# Fitting a helical minibinder to a DUF3024 protein

A binder has to pay for the water it displaces. Covering a nonpolar side chain can be profitable, but burying a charged or polar group is costly unless it finds a new partner. Our target, a DUF3024 domain-containing protein from Gammaproteobacteria, carries all three kinds of group, and the problem is to match them in both shape and chemistry.

Target sequence: MSQYTFPVTPQLNAISEFLSEAHARIQQNFTTINPVVGINQQMRASGIPADVITIDCLTSNRRILIILHDSTPDVARYQFGKRDRDPEKAYREIALNALTADQLYQWMGEYFSE

The starting design is a helical minibinder of 76 residues: SLERLEELAEELVEKPKKGDVEEVLAGIYRLQKKLEEMMREGKREEVIRLLERMAEKYPKAREYFEVLIRMVRRMQ

Predicted structure:
């Protein structure tokens, strides 16, 4: 049973697996960080071939935002922002194969601990 | 307010798709923030009725509004 409105792309599946591992490691090593992961397919519903991942720290109101666009399947676009503000215009890029569980763990541990 | 929610949703469906993914994403997150606010205010059924009306008003965007309705029903 799919939790997703649209089929899961290979890149979304890969990042989701790494994120699940990183999330578990964060819960093991941090007592004040309990990230909430969301998958947003509203862009796809509106006709743009992209999925969005949000990683939210409710305590600090911070958000890591990741865009996975089908036309650039080897790249993820990301930014570090806040849940109560609009996303910034500028995004940074990272190779998809560099966005590992270790990298996600470091992002969450560093950004959500500030 | 329901009026602000309707404005945000209309911006995402009335215009041709923007060539700028970042602008569309910003609109999606403004809409999501407003939906969360309205869920905290206990207005779930009012929001669902609005979204159903918008699905009728914009037949070519019906799938989009049905996605939003499913999301609202699952929100805490």
């Amino acid at each position: 049973m799919s939790q997703y409105t649209f089929p899961v792309t290979p890149q979304l599946n890969a990042i989701s697996e790494f994120l699940s591992e990183a999330h578990a490691r964060i819960q093991q090593n941090f007592t004040t960080i309990n990230p909430v992961v969301g998958i947003n397919q509203q862009m796809r519903a509106s006709g743009i071939p992209a999925d969005v991942i949000t990683i939210d720290c409710l305590t600090s109101n911070r958000r890591i935002l990741i865009i996975l666009h089908d036309s650039t399947p080897d790249v993820a676009r990301y930014q570090f922002g806040k849940r109560d503000r609009d996303p910034e215009k500028a995004y940074r890029e990272i190779a998809l194969n560099a966005l590992t569980a270790d990298q996600l763990y470091q992002w969450m541990g560093e950004y959500f601990s500030e | 307010s329901l009026e602000r929610l309707e404005e945000l949703a209309e911006e995402l469906v009335e215009k041709p798709k923007k060539g700028d993914v970042e602008e569309v994403l910003a609109g999606i997150y403004r809409l999501q923030k407003k939906l969360e606010e309205m869920m905290r205010e206990g207005k779930r059924e009012e929001v669902i009725r609005l979204l159903e009306r918008m699905a009728e008003k914009y037949p070519k965007a019906r799938e989009y509004f049905e996605v939003l309705i499913r999301m609202v029903r699952r929100m805490q």

Every structure here is a model, and whether an edit helps, harms or preserves binding is computed, not measured. Each mutant is built on the best design so far, the incumbent, and compared with it. Edited residues always belong to the binder.

## Ile28 to Leu and Glu63 to Phe

Ile28 lies in helix 2 and Glu63 in helix 4. The starting design has no reliable placement on the target, so neither has known contacts. Swapped into the incumbent, these edits impair predicted binding. The mutant is also unplaced, leaving us no contacts to explain the loss.

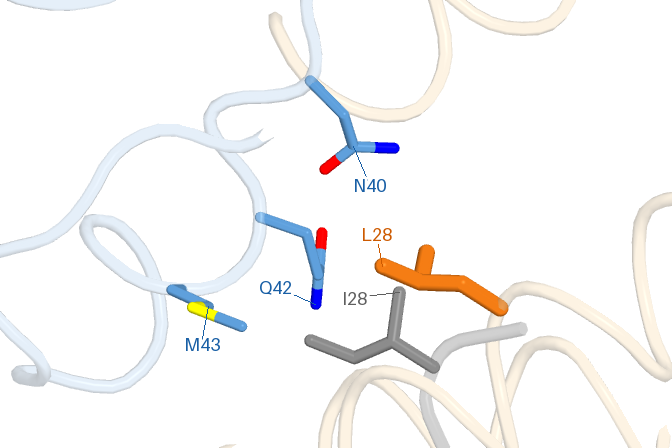
Ile28 to Leu near target Asn40, Gln42 and Met43, with the old side chain in gray, the new in orange and target residues in blue. Throughout, dashed lines are the polar contacts of just the one model drawn; the description keeps to bonds found in a majority of the models.

## Glu22 to Arg and Val67 to Ile

One edit reverses a charge in helix 2, and the other adds a carbon in helix 4. Neither old residue has an established partner. The pair may render the binder less potent than the incumbent, according to the prediction. Docking remains uncertain, and either edit could be responsible.

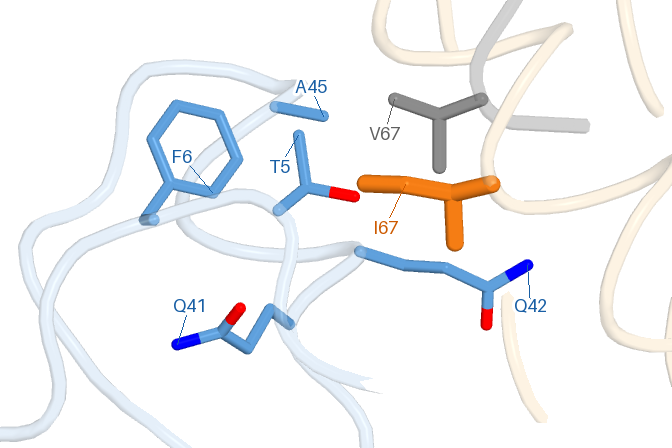
Val67 to Ile, with target Thr5, Phe6, Gln42 and Ala45.

## Asp20 to Thr

Asp20 sits in the loop before helix 2, with no assignable target contact. Introduced into the binder, Thr compromises the predicted affinity. No dependable pose emerges. Aspartate often stabilizes the start of a helix, but so does threonine, so the cause remains open.

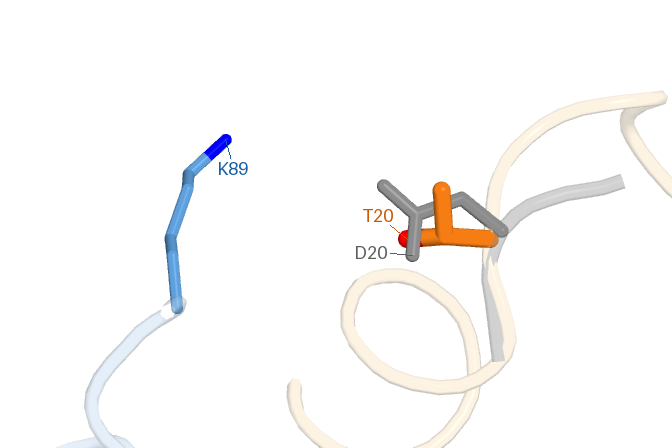
Asp20 to Thr, with target Lys89.

## Glu22 to Trp

Here Glu22, still without a known partner, trades its carboxylate for a large aromatic group. The bottom line is that predicted binding is about unaffected. The model does now place Trp22 against target Ile67, Leu68, His69 and Arg77, but gaining visible contacts need not mean gaining affinity. The starting design remains the incumbent.

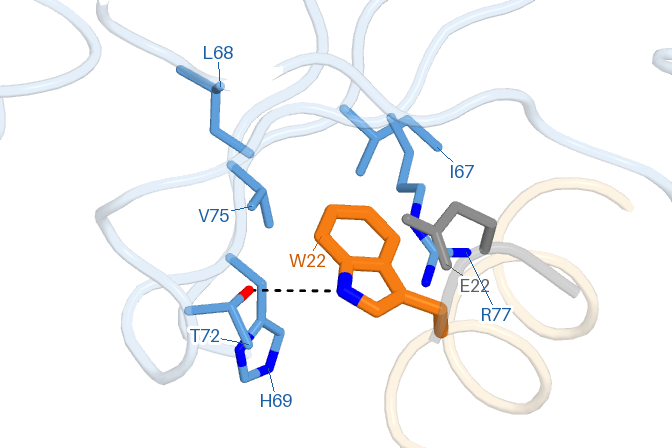
Glu22 to Trp, with the old binder laid onto the new pose, near target Ile67, Leu68, His69 and Arg77.

## Arg30 to Lys

This edit keeps a positive charge in helix 2, where the contacts of Arg30 are undetermined. The expectation is that it leaves binding essentially unchanged. Lys30 brings no trustworthy pose either, so the tie says little about the interface, and Arg stays.

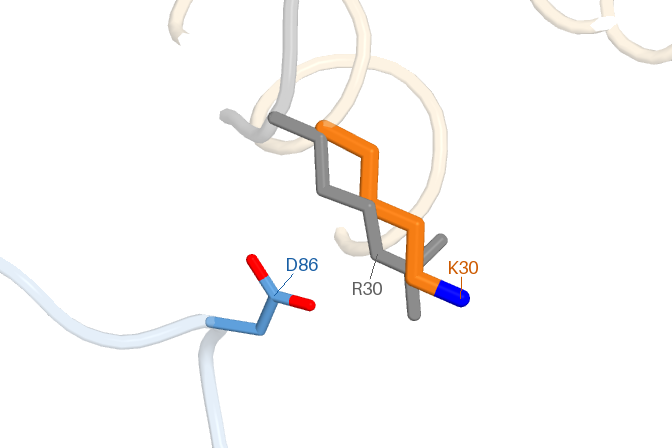
Arg30 to Lys, with target Asp86.

## Arg74 to Met

Arg74, near the end of helix 4 and without defined contacts, gives way to an uncharged chain. For the binder carrying Met74, modelled association is disfavored relative to the incumbent. The mutant has no settled position from which to read a cause.

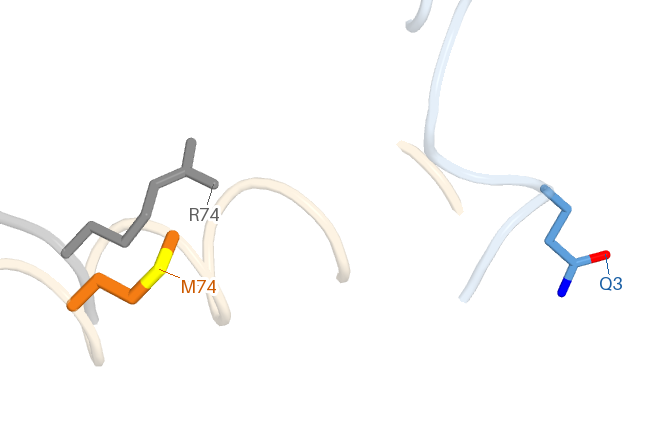
Arg74 to Met, with target Gln3.

## Lys17 to Leu and Glu36 to Gly

These edits remove a charge each from helices 1 and 2, at positions with no known target partners. Together they lower predicted binding. The complex stays ill defined. Glycine's flexibility may destabilize helix 2, although its effect cannot be separated from that of Leu17.

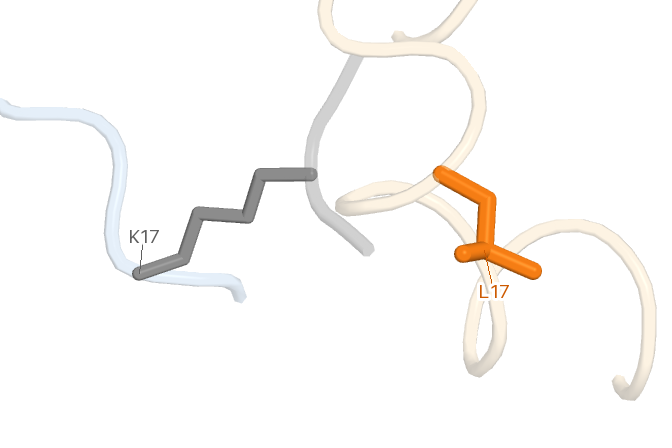
Lys17 to Leu, with the old binder laid onto the new pose and no target residue close enough to draw.

## Lys17 to Ser and Tyr29 to Glu

Lys17 becomes small and neutral, while Tyr29 in helix 2 exchanges its ring for an acid. Neither has contacts we can trust. The computation suggests a less potent binder, again without a firm placement. Losing the ring might matter, but the accompanying edit prevents a clean assignment.

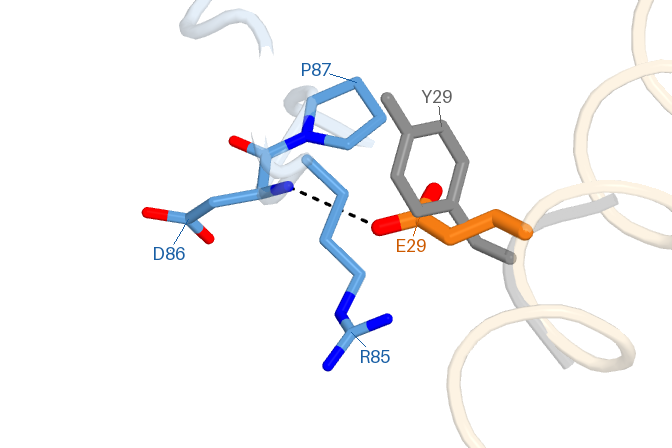
Tyr29 to Glu, with the old binder laid onto the new pose, near target Arg85, Asp86 and Pro87.

## Val21 to Ala and Tyr29 to Phe

Both edits trim helix 2 residues whose partners are so far unknown: Val21 loses two methyl groups and Tyr29 its hydroxyl. Introduced together, they improve the predicted affinity, and this mutant becomes the incumbent.

There is now an interface to read. Phe29 rests against target Thr54 and Leu65, both in strands, and Pro87 in a loop. Ala21 just grazes target Met43 and Ile48. A plausible inference is that this largely nonpolar patch welcomes a ring with no hydroxyl to desolvate, which also fits the loss with Glu29. The smaller Ala21 may share the credit.

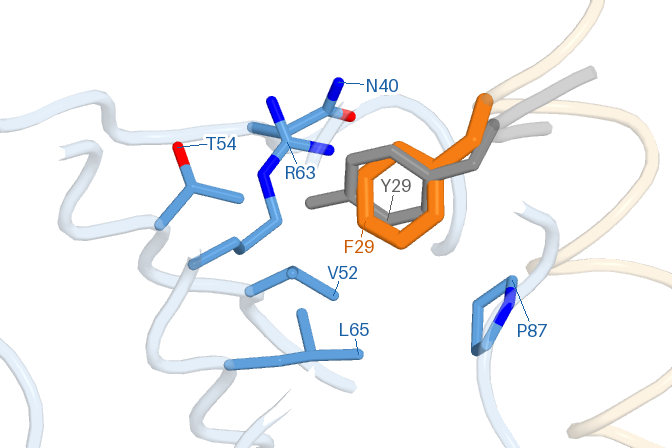
Tyr29 to Phe among target Val52, Thr54, Arg63, Leu65 and Pro87.

## Glu22 to Tyr and Val67 to Lys

In the new incumbent, Glu22 forms a salt bridge with target Arg77 and leans on target Tyr91. Binder Val67 packs against target Thr5, Phe6 and Ala45. The net prediction for these edits is that binding is about unaffected, so neither is kept.

Tyr22 hydrogen-bonds to the backbone of target Pro87 and lies along target residues 87 to 89, while Lys67 retains only target Thr5. Elsewhere, binder Glu36 gains a salt bridge to target Arg83, but binder Gln32 and Met71 lose target Gln42. Gains and losses probably offset each other.

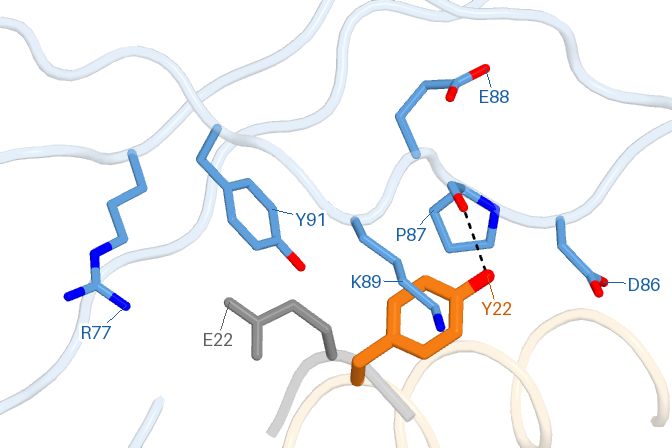
Glu22 to Tyr, with target Arg77, Pro87, Glu88, Lys89 and Tyr91.

## Arg30 to Leu and Leu68 to Arg

Arg30 makes a salt bridge to target Asp86, and binder Leu68 in helix 4 only brushes target Gln42. These edits are expected to weaken binding greatly. The defined pose disappears.

Leucine cannot pair with a carboxylate, whereas the tolerated Lys30 at least kept the charge. Arg68 might also disturb packing between the binder's helices, so the salt bridge may be only part of the story.

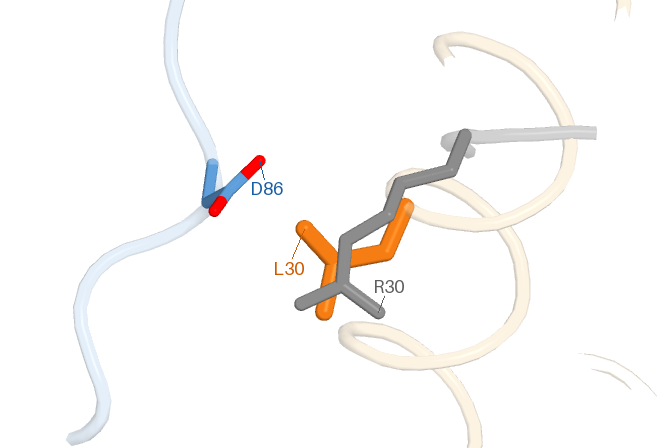
Arg30 to Leu, with target Asp86.

## Met71 to Ile

Met71 in helix 4 lies against target Gln42. For the binder carrying the branched Ile71, predicted association is on par with the incumbent. Isoleucine touches the same glutamine, suggesting that either nonpolar shape serves here. Met stays.

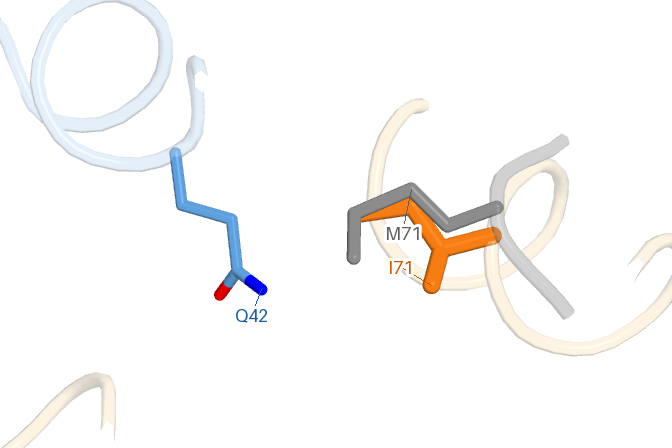
Met71 to Ile, with target Gln42.

## Phe29 to Thr and Arg74 to Thr

Phe29 covers target Thr54, Leu65 and Pro87, while Arg74 makes only glancing contact with target Gln3 and Thr5. Swapped into the incumbent, the two threonines severely impair modelled binding, and the binder no longer docks reliably.

Threonine is probably too short and polar to replace the ring. Still, replacing Arg74 alone was unfavorable earlier, so both edits may contribute.

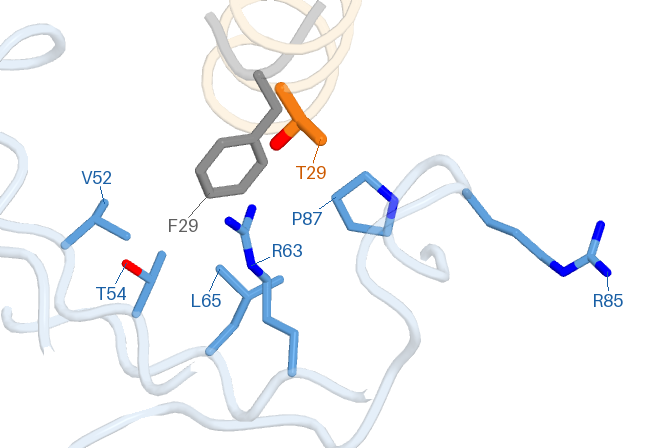
Phe29 to Thr among target Val52, Thr54, Leu65 and Pro87.

## Glu36 to Lys

Glu36 in helix 2 has no persistent target contact. Reversing its charge should, by the prediction, leave the binder about equally potent. Lys36 finds no steady partner either, as suits a position outside the main interface. Nearby, binder Gln32 moves its hydrogen bond from target Gln42 to Asn40. The edit is not kept.

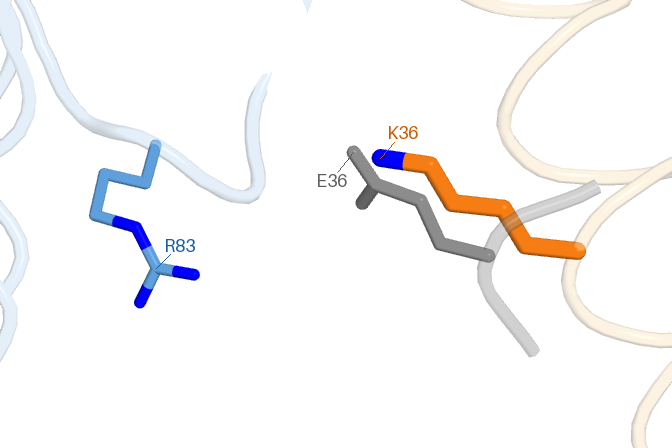
Glu36 to Lys, with target Arg83.

## Pro16 to Val

Pro16 lies late in helix 1 and makes no lasting contact with the target. Introduced into the binder, Val improves the predicted affinity by a large margin, giving a new incumbent.

Val16 itself only skims target Ser46 and Ile48, but the whole pose shifts. Binder Ala21 now packs on target Met43, and binder Glu22 meets target Ile67 and hydrogen-bonds to His69. Binder Val24, Leu25 and Ile28 each give up a contact. Proline restricts the backbone and cannot donate a helical hydrogen bond, so its removal may let the binder seat itself better. The direct contacts of Val16 seem too light to explain the gain.

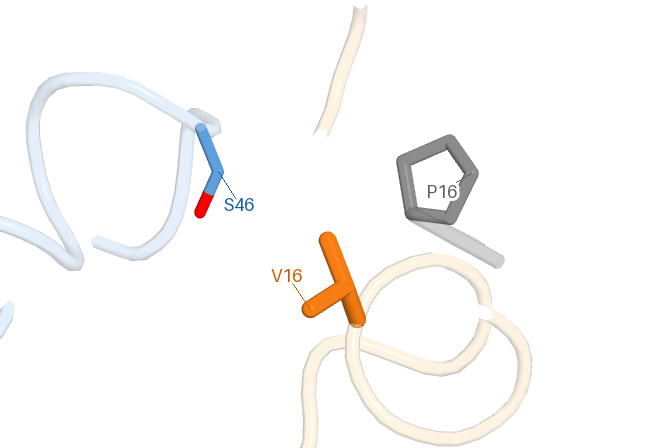
Pro16 to Val, with target Ser46.

## Leu25 to Val and Ala61 to Gln

Leu25 in helix 2 packs on the target's strand residues Val52, Leu65 and Ile67. Ala61, in a loop, has no steady partner. The bottom line on this pair is improved predicted binding, and both edits are kept.

Val25 retains target Leu65 and Ile67 and exchanges Val52 for Met43, while Gln61 lightly touches target Ser46. Binder Val16 now packs against target Ser46 and Ile48, and binder Val24 regains Ile48. Binder Ala21 and Glu22 lose their newly acquired contacts. The shorter Val25 may let its neighbors settle closer, though neither edit is tested alone.

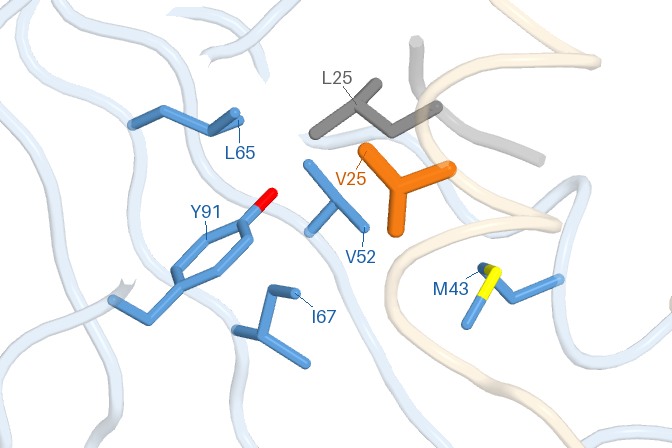
Leu25 to Val among target Met43, Val52, Leu65, Ile67 and Tyr91.

## What the target asks of a binder

The best design carries Val16, Ala21, Val25, Phe29 and Gln61. It has a confidently modelled interface and is predicted to bind far better than the start.

Final sequence: SLERLEELAEELVEKVKKGDAEEVVAGIFRLQKKLEEMMREGKREEVIRLLERMAEKYPKQREYFEVLIRMVRRMQ

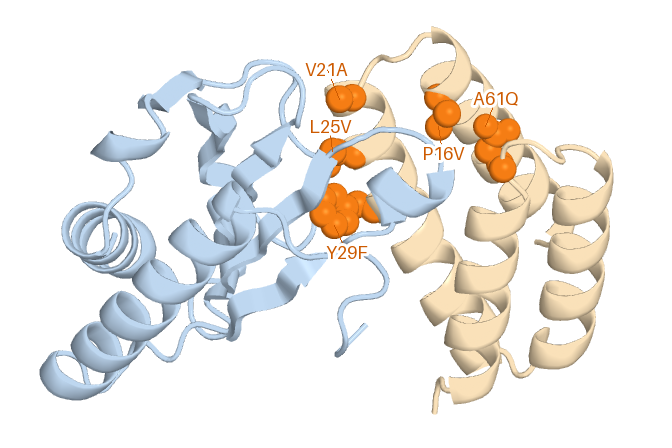
The whole final complex, with the target in pale blue, the binder in pale orange and side chains that differ from the start as orange spheres.

The predictions favor a nonpolar center built on helix 2. Binder Val24, Val25 and Ile28 surround target Met43, with Val25 also reaching target Leu65 and Ile67. Position 29 appears to want a plain aromatic ring against target Thr54, Leu65 and Pro87. At position 16, valine is strongly preferred to proline and adds packing on target Ser46 and Ile48.

Around this center, binder Arg30 pairs with target Asp86, and binder Glu22 with target Arg77. A positive charge at 30 looks worth keeping, while position 22 also tolerates aromatics. Helix 4 supplies a second contact surface, where binder Tyr64 packs on target Gln42, Ala45 and Ser46 and makes a backbone hydrogen bond with Ala45. Binder Glu63 and Met71 rest on target Phe6 and Met1, respectively.

The predictions argue against proline at 16, Thr at 20 and Met at 74. With less certainty, because the edits came in pairs, they also discourage a small or acidic side chain at 29, and leucine at 30 combined with arginine at 68.